Q: This site on dihydrofolate reductase mixes oily side chains with exposed loop backbone and scattered charges. How can a nanobody cover the first while finding polar partners for the rest?

The target is: MTWVGLIWAEAHGGVIGAEGGMPWHVPEDMAHFKEVTLGAPVVMGRKTWDSLPERFRPLAGRDNIVVTRQQDWSEEGARRAATVAEAVRGLDRAWIIGGAEIFRQVIGDADHLEVTELDLDVAGDAYAPDKTGWRLVDEGEWHTSRTGVRYRFLGYER

The starting binder is: QVQLQESGGGLVQPGGSLRLSCAASGFTPNYLIYSWVRQAPGEGREWVSSIYILAGATYYADSVKGRFTIARDNVKNTLYLLMDSLKSDDTAVYYCARVYSSLAGSEYSWGQGTQVTVSS

A: The structures and effects described here come from a computational model, so they are plausible but untested. Numbering runs sequentially along each chain, not by an antibody scheme. Initially, the binder's CDR3 loop sets Leu103 against target Phe33, Leu52 and Ile97, while its Ser101, Ser106 and Tyr108 hydrogen-bond to target His25. Each step alters the parent sequence, meaning the best binder so far.

Q: What does p.Tyr52Arg + p.Ser106Glu + p.Tyr108Arg do?

A: It is predicted to be very harmful. In the parent, CDR2's Tyr52 lies against target Trp24, Leu120 and Val149, and all three replaced residues hydrogen-bond to target His25. Charges may suit these surroundings poorly, but the variant cannot be placed reliably, so its contacts are unknown.

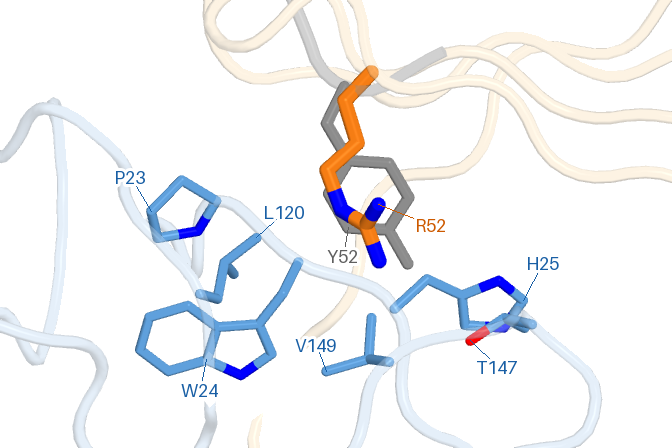
Binder p.Tyr52Arg is shown with the old side chain gray, the new one orange, and target residues, including Trp24, His25 and Leu120, blue. Each close-up shows one of several predicted models, with close polar atoms joined by dashes; the text follows the consensus of the predictions, so the two can differ.

Q: And p.Tyr100Asn + p.Ser101Met + p.Tyr108His, all in CDR3?

A: The prediction is again very harmful, with no trustworthy binding geometry. Binder Ser101 originally bonds to target Met22, Trp24 and His25, and methionine lacks its hydroxyl. Asparagine also removes the ring resting on target Gly21 and Pro53. Either loss could matter.

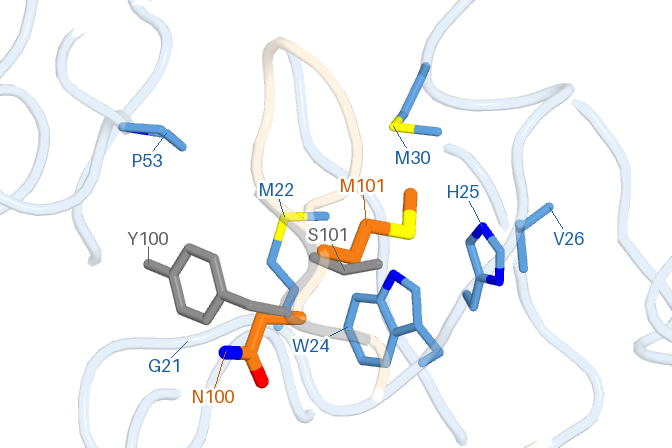
Binder p.Ser101Met + p.Tyr100Asn appears with target Gly21, Met22, Trp24 and Pro53.

Q: How does p.Ser102Met + p.Ser106Ile + p.Tyr108Gly fare?

A: This step comes out as severely harmful, and the binder's position is uncertain. Methionine adds bulk where serine met target Leu52 and Pro53. Neither isoleucine nor glycine can offer target His25 a side-chain hydrogen bond, which may contribute.

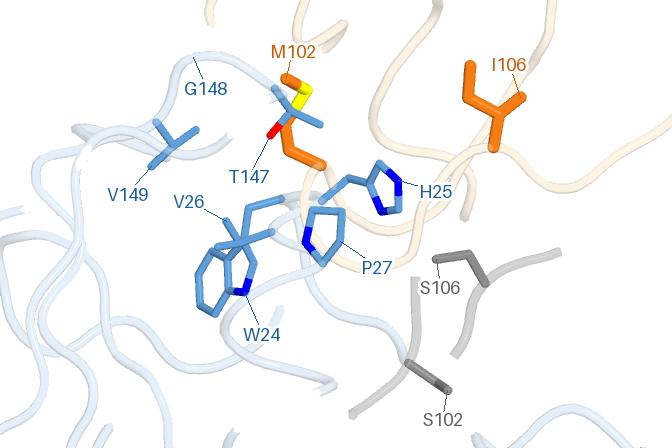
Binder p.Ser102Met + p.Ser106Ile is overlaid on the parent's pose, with target Trp24, His25 and Pro27.

Q: What about p.Tyr100His + p.Leu103Ile + p.Tyr108Asn?

A: It is predicted to be harmful. Binder His100 still bonds to the backbone of target Ser51, and Ile103 keeps leucine's hydrophobic partners while adding target Met22. However, binder positions 106 and 108 stop bonding to target His25, and Glu107 loses its salt bridge to target Arg55. These polar losses seem the likelier cause.

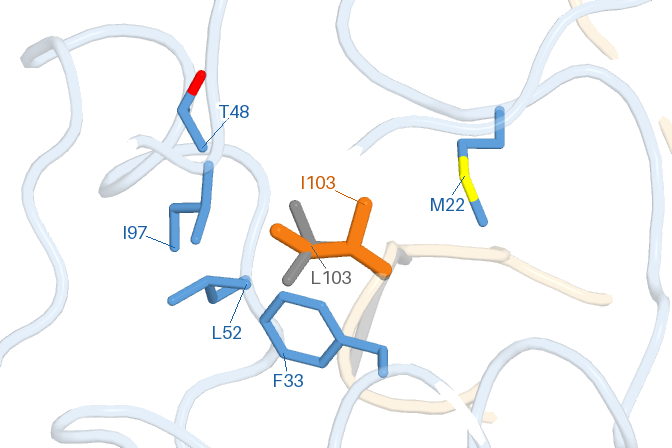
Binder p.Leu103Ile sits among target Met22, Phe33, Leu52 and Ile97.

Q: What follows from p.Ser102Lys + p.Ser106Trp + p.Glu107Trp?

A: A very harmful effect is expected, and no dependable arrangement emerges. Large residues replace the serines beside target Pro53 and His25, possibly crowding CDR3, and the carboxylate that paired with target Arg55 is gone.

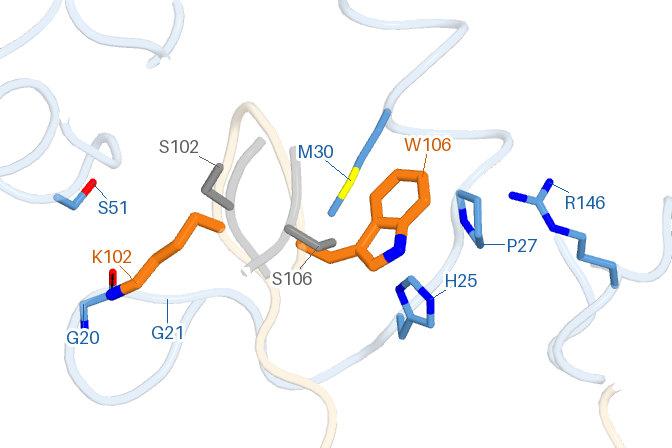
Binder p.Ser102Lys + p.Ser106Trp is drawn with target His25, Met30 and Ser51.

Q: And p.Ile33Trp + p.Ser106Leu + p.Glu107Lys?

A: The model finds it harmful, so the starting binder remains the parent sequence. The nanobody shifts on the target. In CDR1, Trp33 retains target His25 but loses Trp24, while binder Leu106 touches that histidine without a hydrogen bond. Binder Lys107, its charge reversed, cannot pair with target Arg55 and only grazes Ser51.

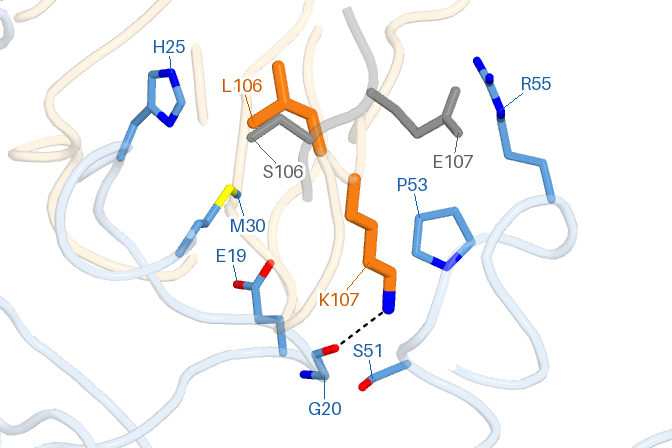
Binder p.Ser106Leu + p.Glu107Lys appears with target His25, Ser51 and Arg55.

Q: What does p.Tyr34Met + p.Ser102Thr + p.Ser106Asp do?

A: It is predicted to be helpful, and all three substitutions enter the parent sequence. Binder Asp106 keeps the hydrogen bond to target His25, and its carboxylate may be a better acceptor than serine's hydroxyl. Binder Thr102 stays on target Pro53 but leaves Leu52. Position 34 in CDR1 has no lasting contact before or after, although nearby Tyr31 now meets target Ala18 and Glu19. The credit cannot be divided.

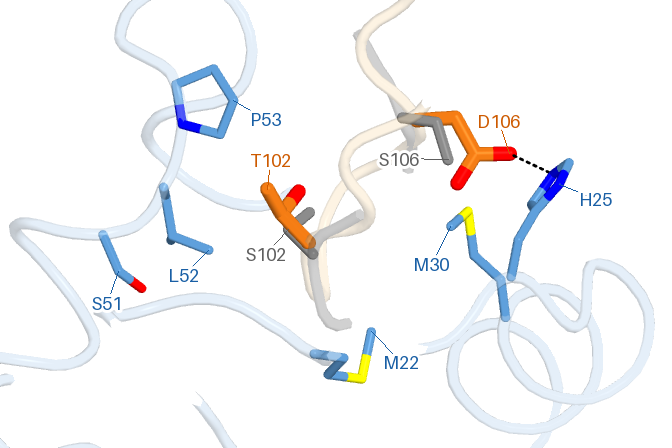
Binder p.Ser102Thr + p.Ser106Asp is shown beside target His25, Leu52 and Pro53.

Q: How about p.Tyr100Arg + p.Ser101Thr + p.Gly105Val?

A: This too is computed to be helpful and is carried forward. Binder Val105 rests on target Pro53 and Phe56, a nonpolar surface that glycine hardly reached. Binder Thr101 preserves serine's bonds to the backbone of target Met22 and Trp24. The added packing may outweigh the losses: binder Arg100 drops tyrosine's bonds to target Glu19 and Gly21, and the salt bridge to target Arg55 disappears.

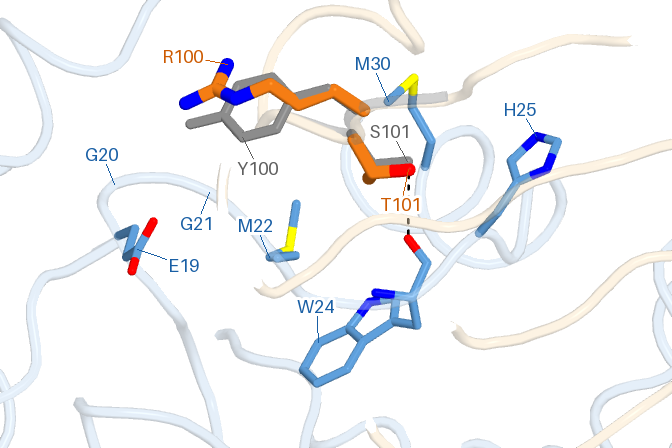
Binder p.Ser101Thr + p.Tyr100Arg is drawn with target Glu19, Gly21, Met22 and Trp24.

Q: What happens with p.Val99Ile + p.Thr101Ser + p.Val105Gly?

A: The predicted result is very harmful. Binder Ile99 touches target His25 as valine did, but Ser101 loses the packing on target Met22 despite keeping its hydrogen bonds. Binder Gly105 largely uncovers target Pro53 and Phe56. The salt bridge returns, apparently without making up for the lost nonpolar contact.

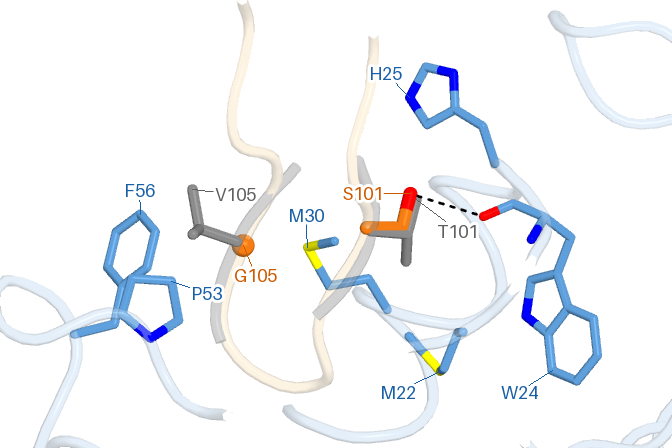
Binder p.Thr101Ser + p.Val105Gly appears with target Met22, Trp24, Pro53 and Phe56.

Q: And p.Ile33Leu + p.Val99Met + p.Thr102Val?

A: That combination is expected to be strongly harmful. Binder Leu33 and Met99 keep their predecessors' partners, while Val102 moves from target Pro53 to Ser51 and Leu52. Binder Leu103 trades target Met22 for Thr48 and Leu52, and binder Ala104 leaves target Phe56. CDR3 may be seated less well, though the contacts hardly explain so large a penalty.

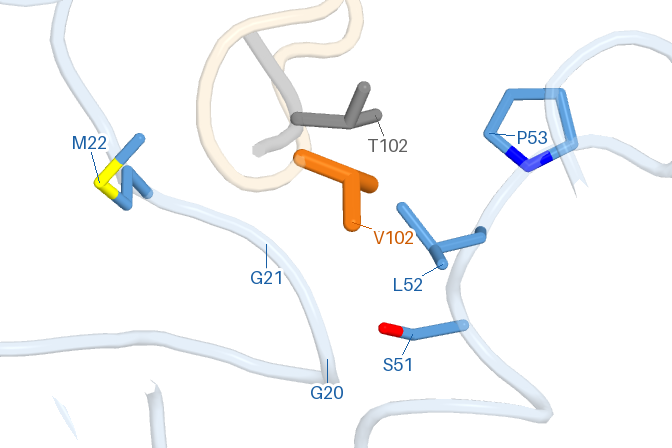
Binder p.Thr102Val is shown near target Ser51, Leu52 and Pro53.

Q: What of p.Tyr52Ile + p.Tyr59Leu + p.Thr101Trp?

A: It is very harmful in the model. In CDR2, Ile52 loses target Trp24 and the bond to the His25 backbone, while binder Leu59 only skims target Thr147 and Val149. Binder Trp101 spreads as far as target Pro27 and Met30 but gives up the backbone pairing with Met22. Broader contact there does not appear to compensate.

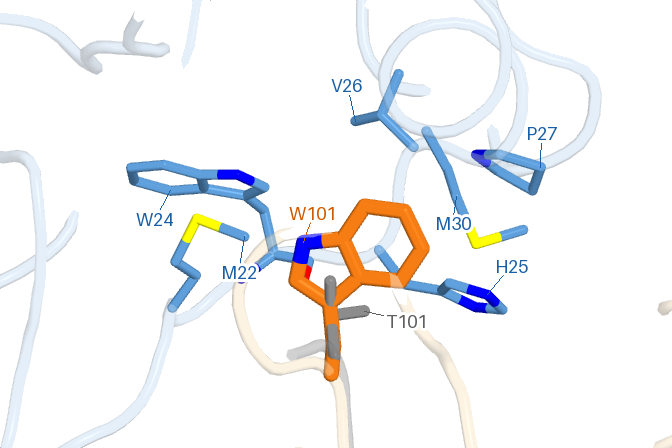
Binder p.Thr101Trp lies among target Met22, Trp24, Pro27 and Met30.

Q: How does p.Thr101Ser + p.Leu103Ile + p.Asp106Ser compare?

A: It is predicted to be very harmful. Binder Ile103 keeps the same partners, and the hydrogen bonds from positions 101 and 106 survive. Yet these serines no longer nestle against target Met22 and His25, and binder Thr102 and Ala104 lose target Pro53 and Phe56. Close fit seems to matter even when hydrogen bonds persist.

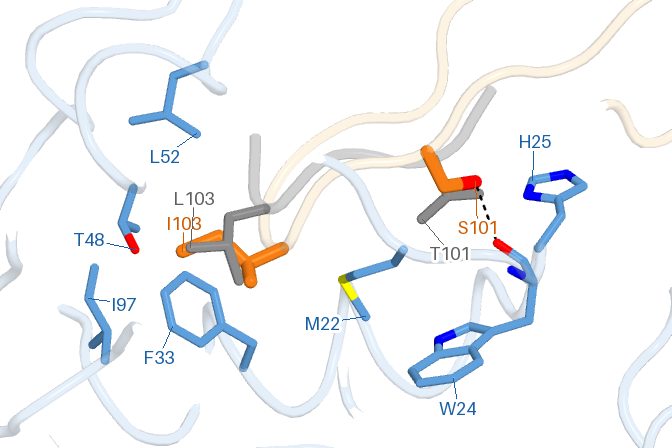
Binder p.Leu103Ile + p.Thr101Ser is drawn with target Met22, Trp24, Phe33 and Ile97.

Q: What about p.Asn30Gly + p.Gly56Ser + p.Val99Ile?

A: The step is predicted to be helpful and gives the new parent sequence. In CDR1, Gly30 bonds through its backbone to target Glu19, which asparagine only brushed. Binder Leu32 takes over target Ala18 and Glu19 from binder Tyr31 and also reaches target Pro23. Glycine's flexibility may let the loop settle. Binder Ser56 makes no stable contact, and Ile99 stays on target His25. Since Ile99 also appeared in a harmful step, its own effect is unresolved.

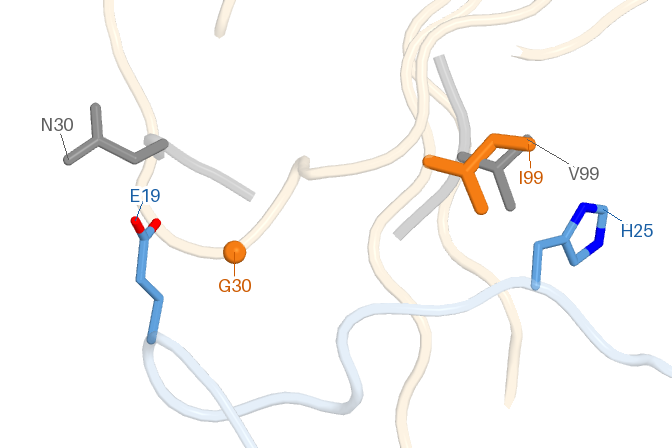
Binder p.Val99Ile + p.Asn30Gly appears with target Glu19 and His25.

Q: And p.Arg100Trp + p.Ala104Phe + p.Asp106Lys?

A: Here the prediction is very harmful. Binder Arg100, which by now bonds to the backbone of target Gly20 and Ser51, gives way to a ring that only packs. Binder Phe104 exchanges target Phe56 for Phe33, Leu52, Leu59 and Ile97. Binder Lys106 loses the bond to target His25 and brings positive charge near target Arg146, probably causing repulsion.

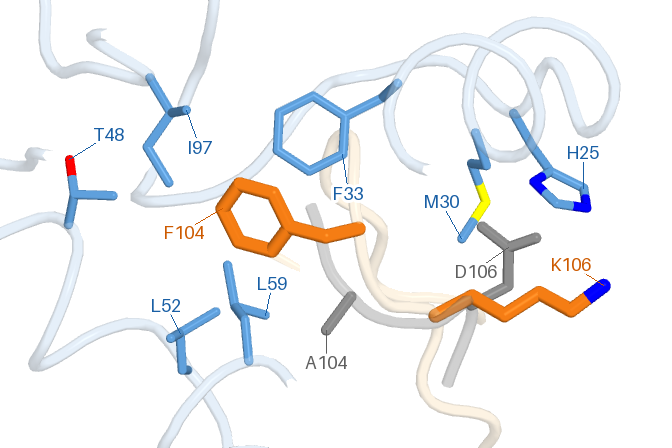
Binder p.Ala104Phe + p.Asp106Lys is shown with target His25, Phe33, Leu52 and Leu59.

Q: What does p.Ile33Met + p.Ala55Gly + p.Val105Gly do?

A: It comes out as severely harmful. Binder Met33 loses target Trp24, Gly55 in CDR2 loses target Val122, and binder Gly105 again withdraws from target Pro53 and most of Phe56. Each removes hydrophobic contact, a plausible shared cause.

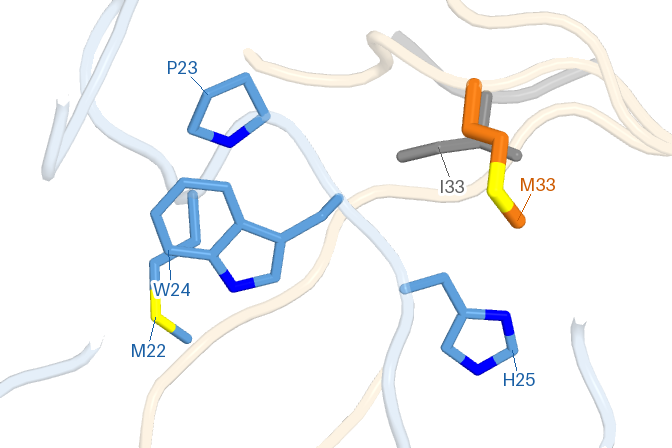
Binder p.Ile33Met is drawn beside target Pro23, Trp24 and His25.

Q: How about p.Tyr52Asn + p.Thr102Tyr + p.Asp106Tyr?

A: A strongly harmful effect is predicted. Binder Asn52 bonds to the backbone of target Pro23 instead of His25 and forfeits the ring's contact with target Trp24 and Leu120. Binder Tyr102 still meets target Pro53, while binder Tyr106 covers target His25 without bonding to it. Positions 52 and 106 are therefore the likelier sources.

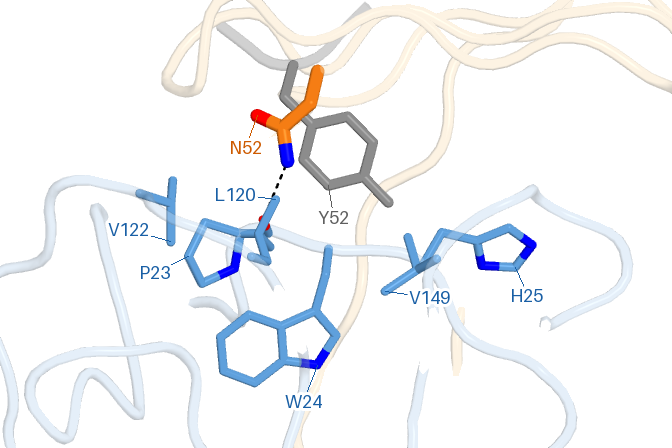
Binder p.Tyr52Asn appears with target Pro23, Trp24, His25 and Leu120.

Q: And p.Ala57Tyr + p.Thr101Phe + p.Leu103Ile?

A: This is expected to be very harmful. Binder Tyr57 gains target Asp121, but binder Ile103 loses target Ile97. Binder Phe101 touches more surface while losing threonine's bond to the target Trp24 backbone. Its bulk may displace neighboring loops, since binder Gly30 and Tyr52 also lose their bonds to target Glu19 and His25.

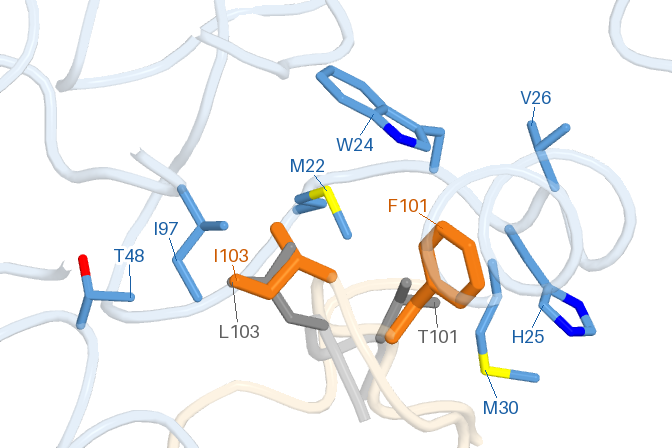
Binder p.Thr101Phe + p.Leu103Ile is shown with target Met22, Trp24, His25 and Ile97.

Q: Which design is best overall?

A: It is the one combining p.Tyr34Met + p.Ser102Thr + p.Ser106Asp, then p.Tyr100Arg + p.Ser101Thr + p.Gly105Val, then p.Asn30Gly + p.Gly56Ser + p.Val99Ile. It is predicted to be far better than the start, with a confidently modelled interface in which binder Glu107 again pairs with target Arg55.

Its sequence is: QVQLQESGGGLVQPGGSLRLSCAASGFTPGYLIMSWVRQAPGEGREWVSSIYILASATYYADSVKGRFTIARDNVKNTLYLLMDSLKSDDTAVYYCARIRTTLAVDEYSWGQGTQVTVSS

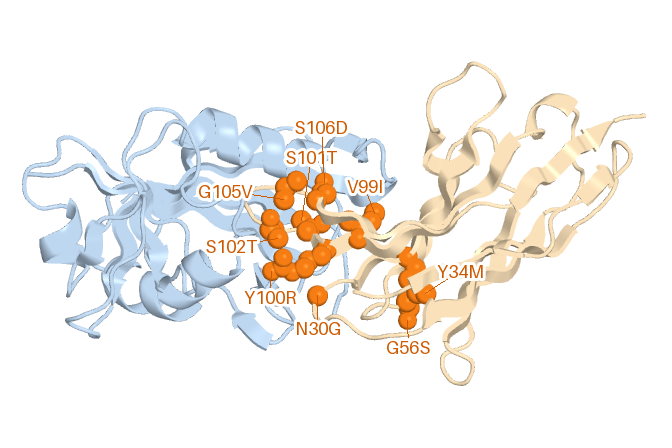
The whole final complex shows the target pale blue and the binder pale orange, with side chains that differ from the start as orange spheres.

Q: What does this target want from a binder?

A: The predictions favor compact, closely fitting CDR3 side chains. Binder Thr101 both packs and hydrogen-bonds along target Met22 to Trp24, binder Leu103 meets target Met22, Phe33 and Ile97, and binder Thr102, Ala104 and Val105 cover target Pro53 and Phe56. Polar groups surround them, with binder Asp106 and Tyr108 bonding to target His25, Arg100 to target backbone, and Glu107 to target Arg55. Elsewhere on the binder, the favored pattern is glycine at 30, aliphatic residues at 32, 33 and 55, and aromatics at 47, 52 and 59, with Tyr52 against target Trp24.

The predictions argue against bulk or a return to serine at binder position 101, glycine at 105, hydrophobic or positive residues at 106, and replacing Tyr52, Leu103 or Tyr108. Because every substitution came in a group, these are recurring patterns rather than isolated effects. Overall, they favor adding modest nonpolar contact while preserving the hydrogen bonds to the target loop from Met22 to His25.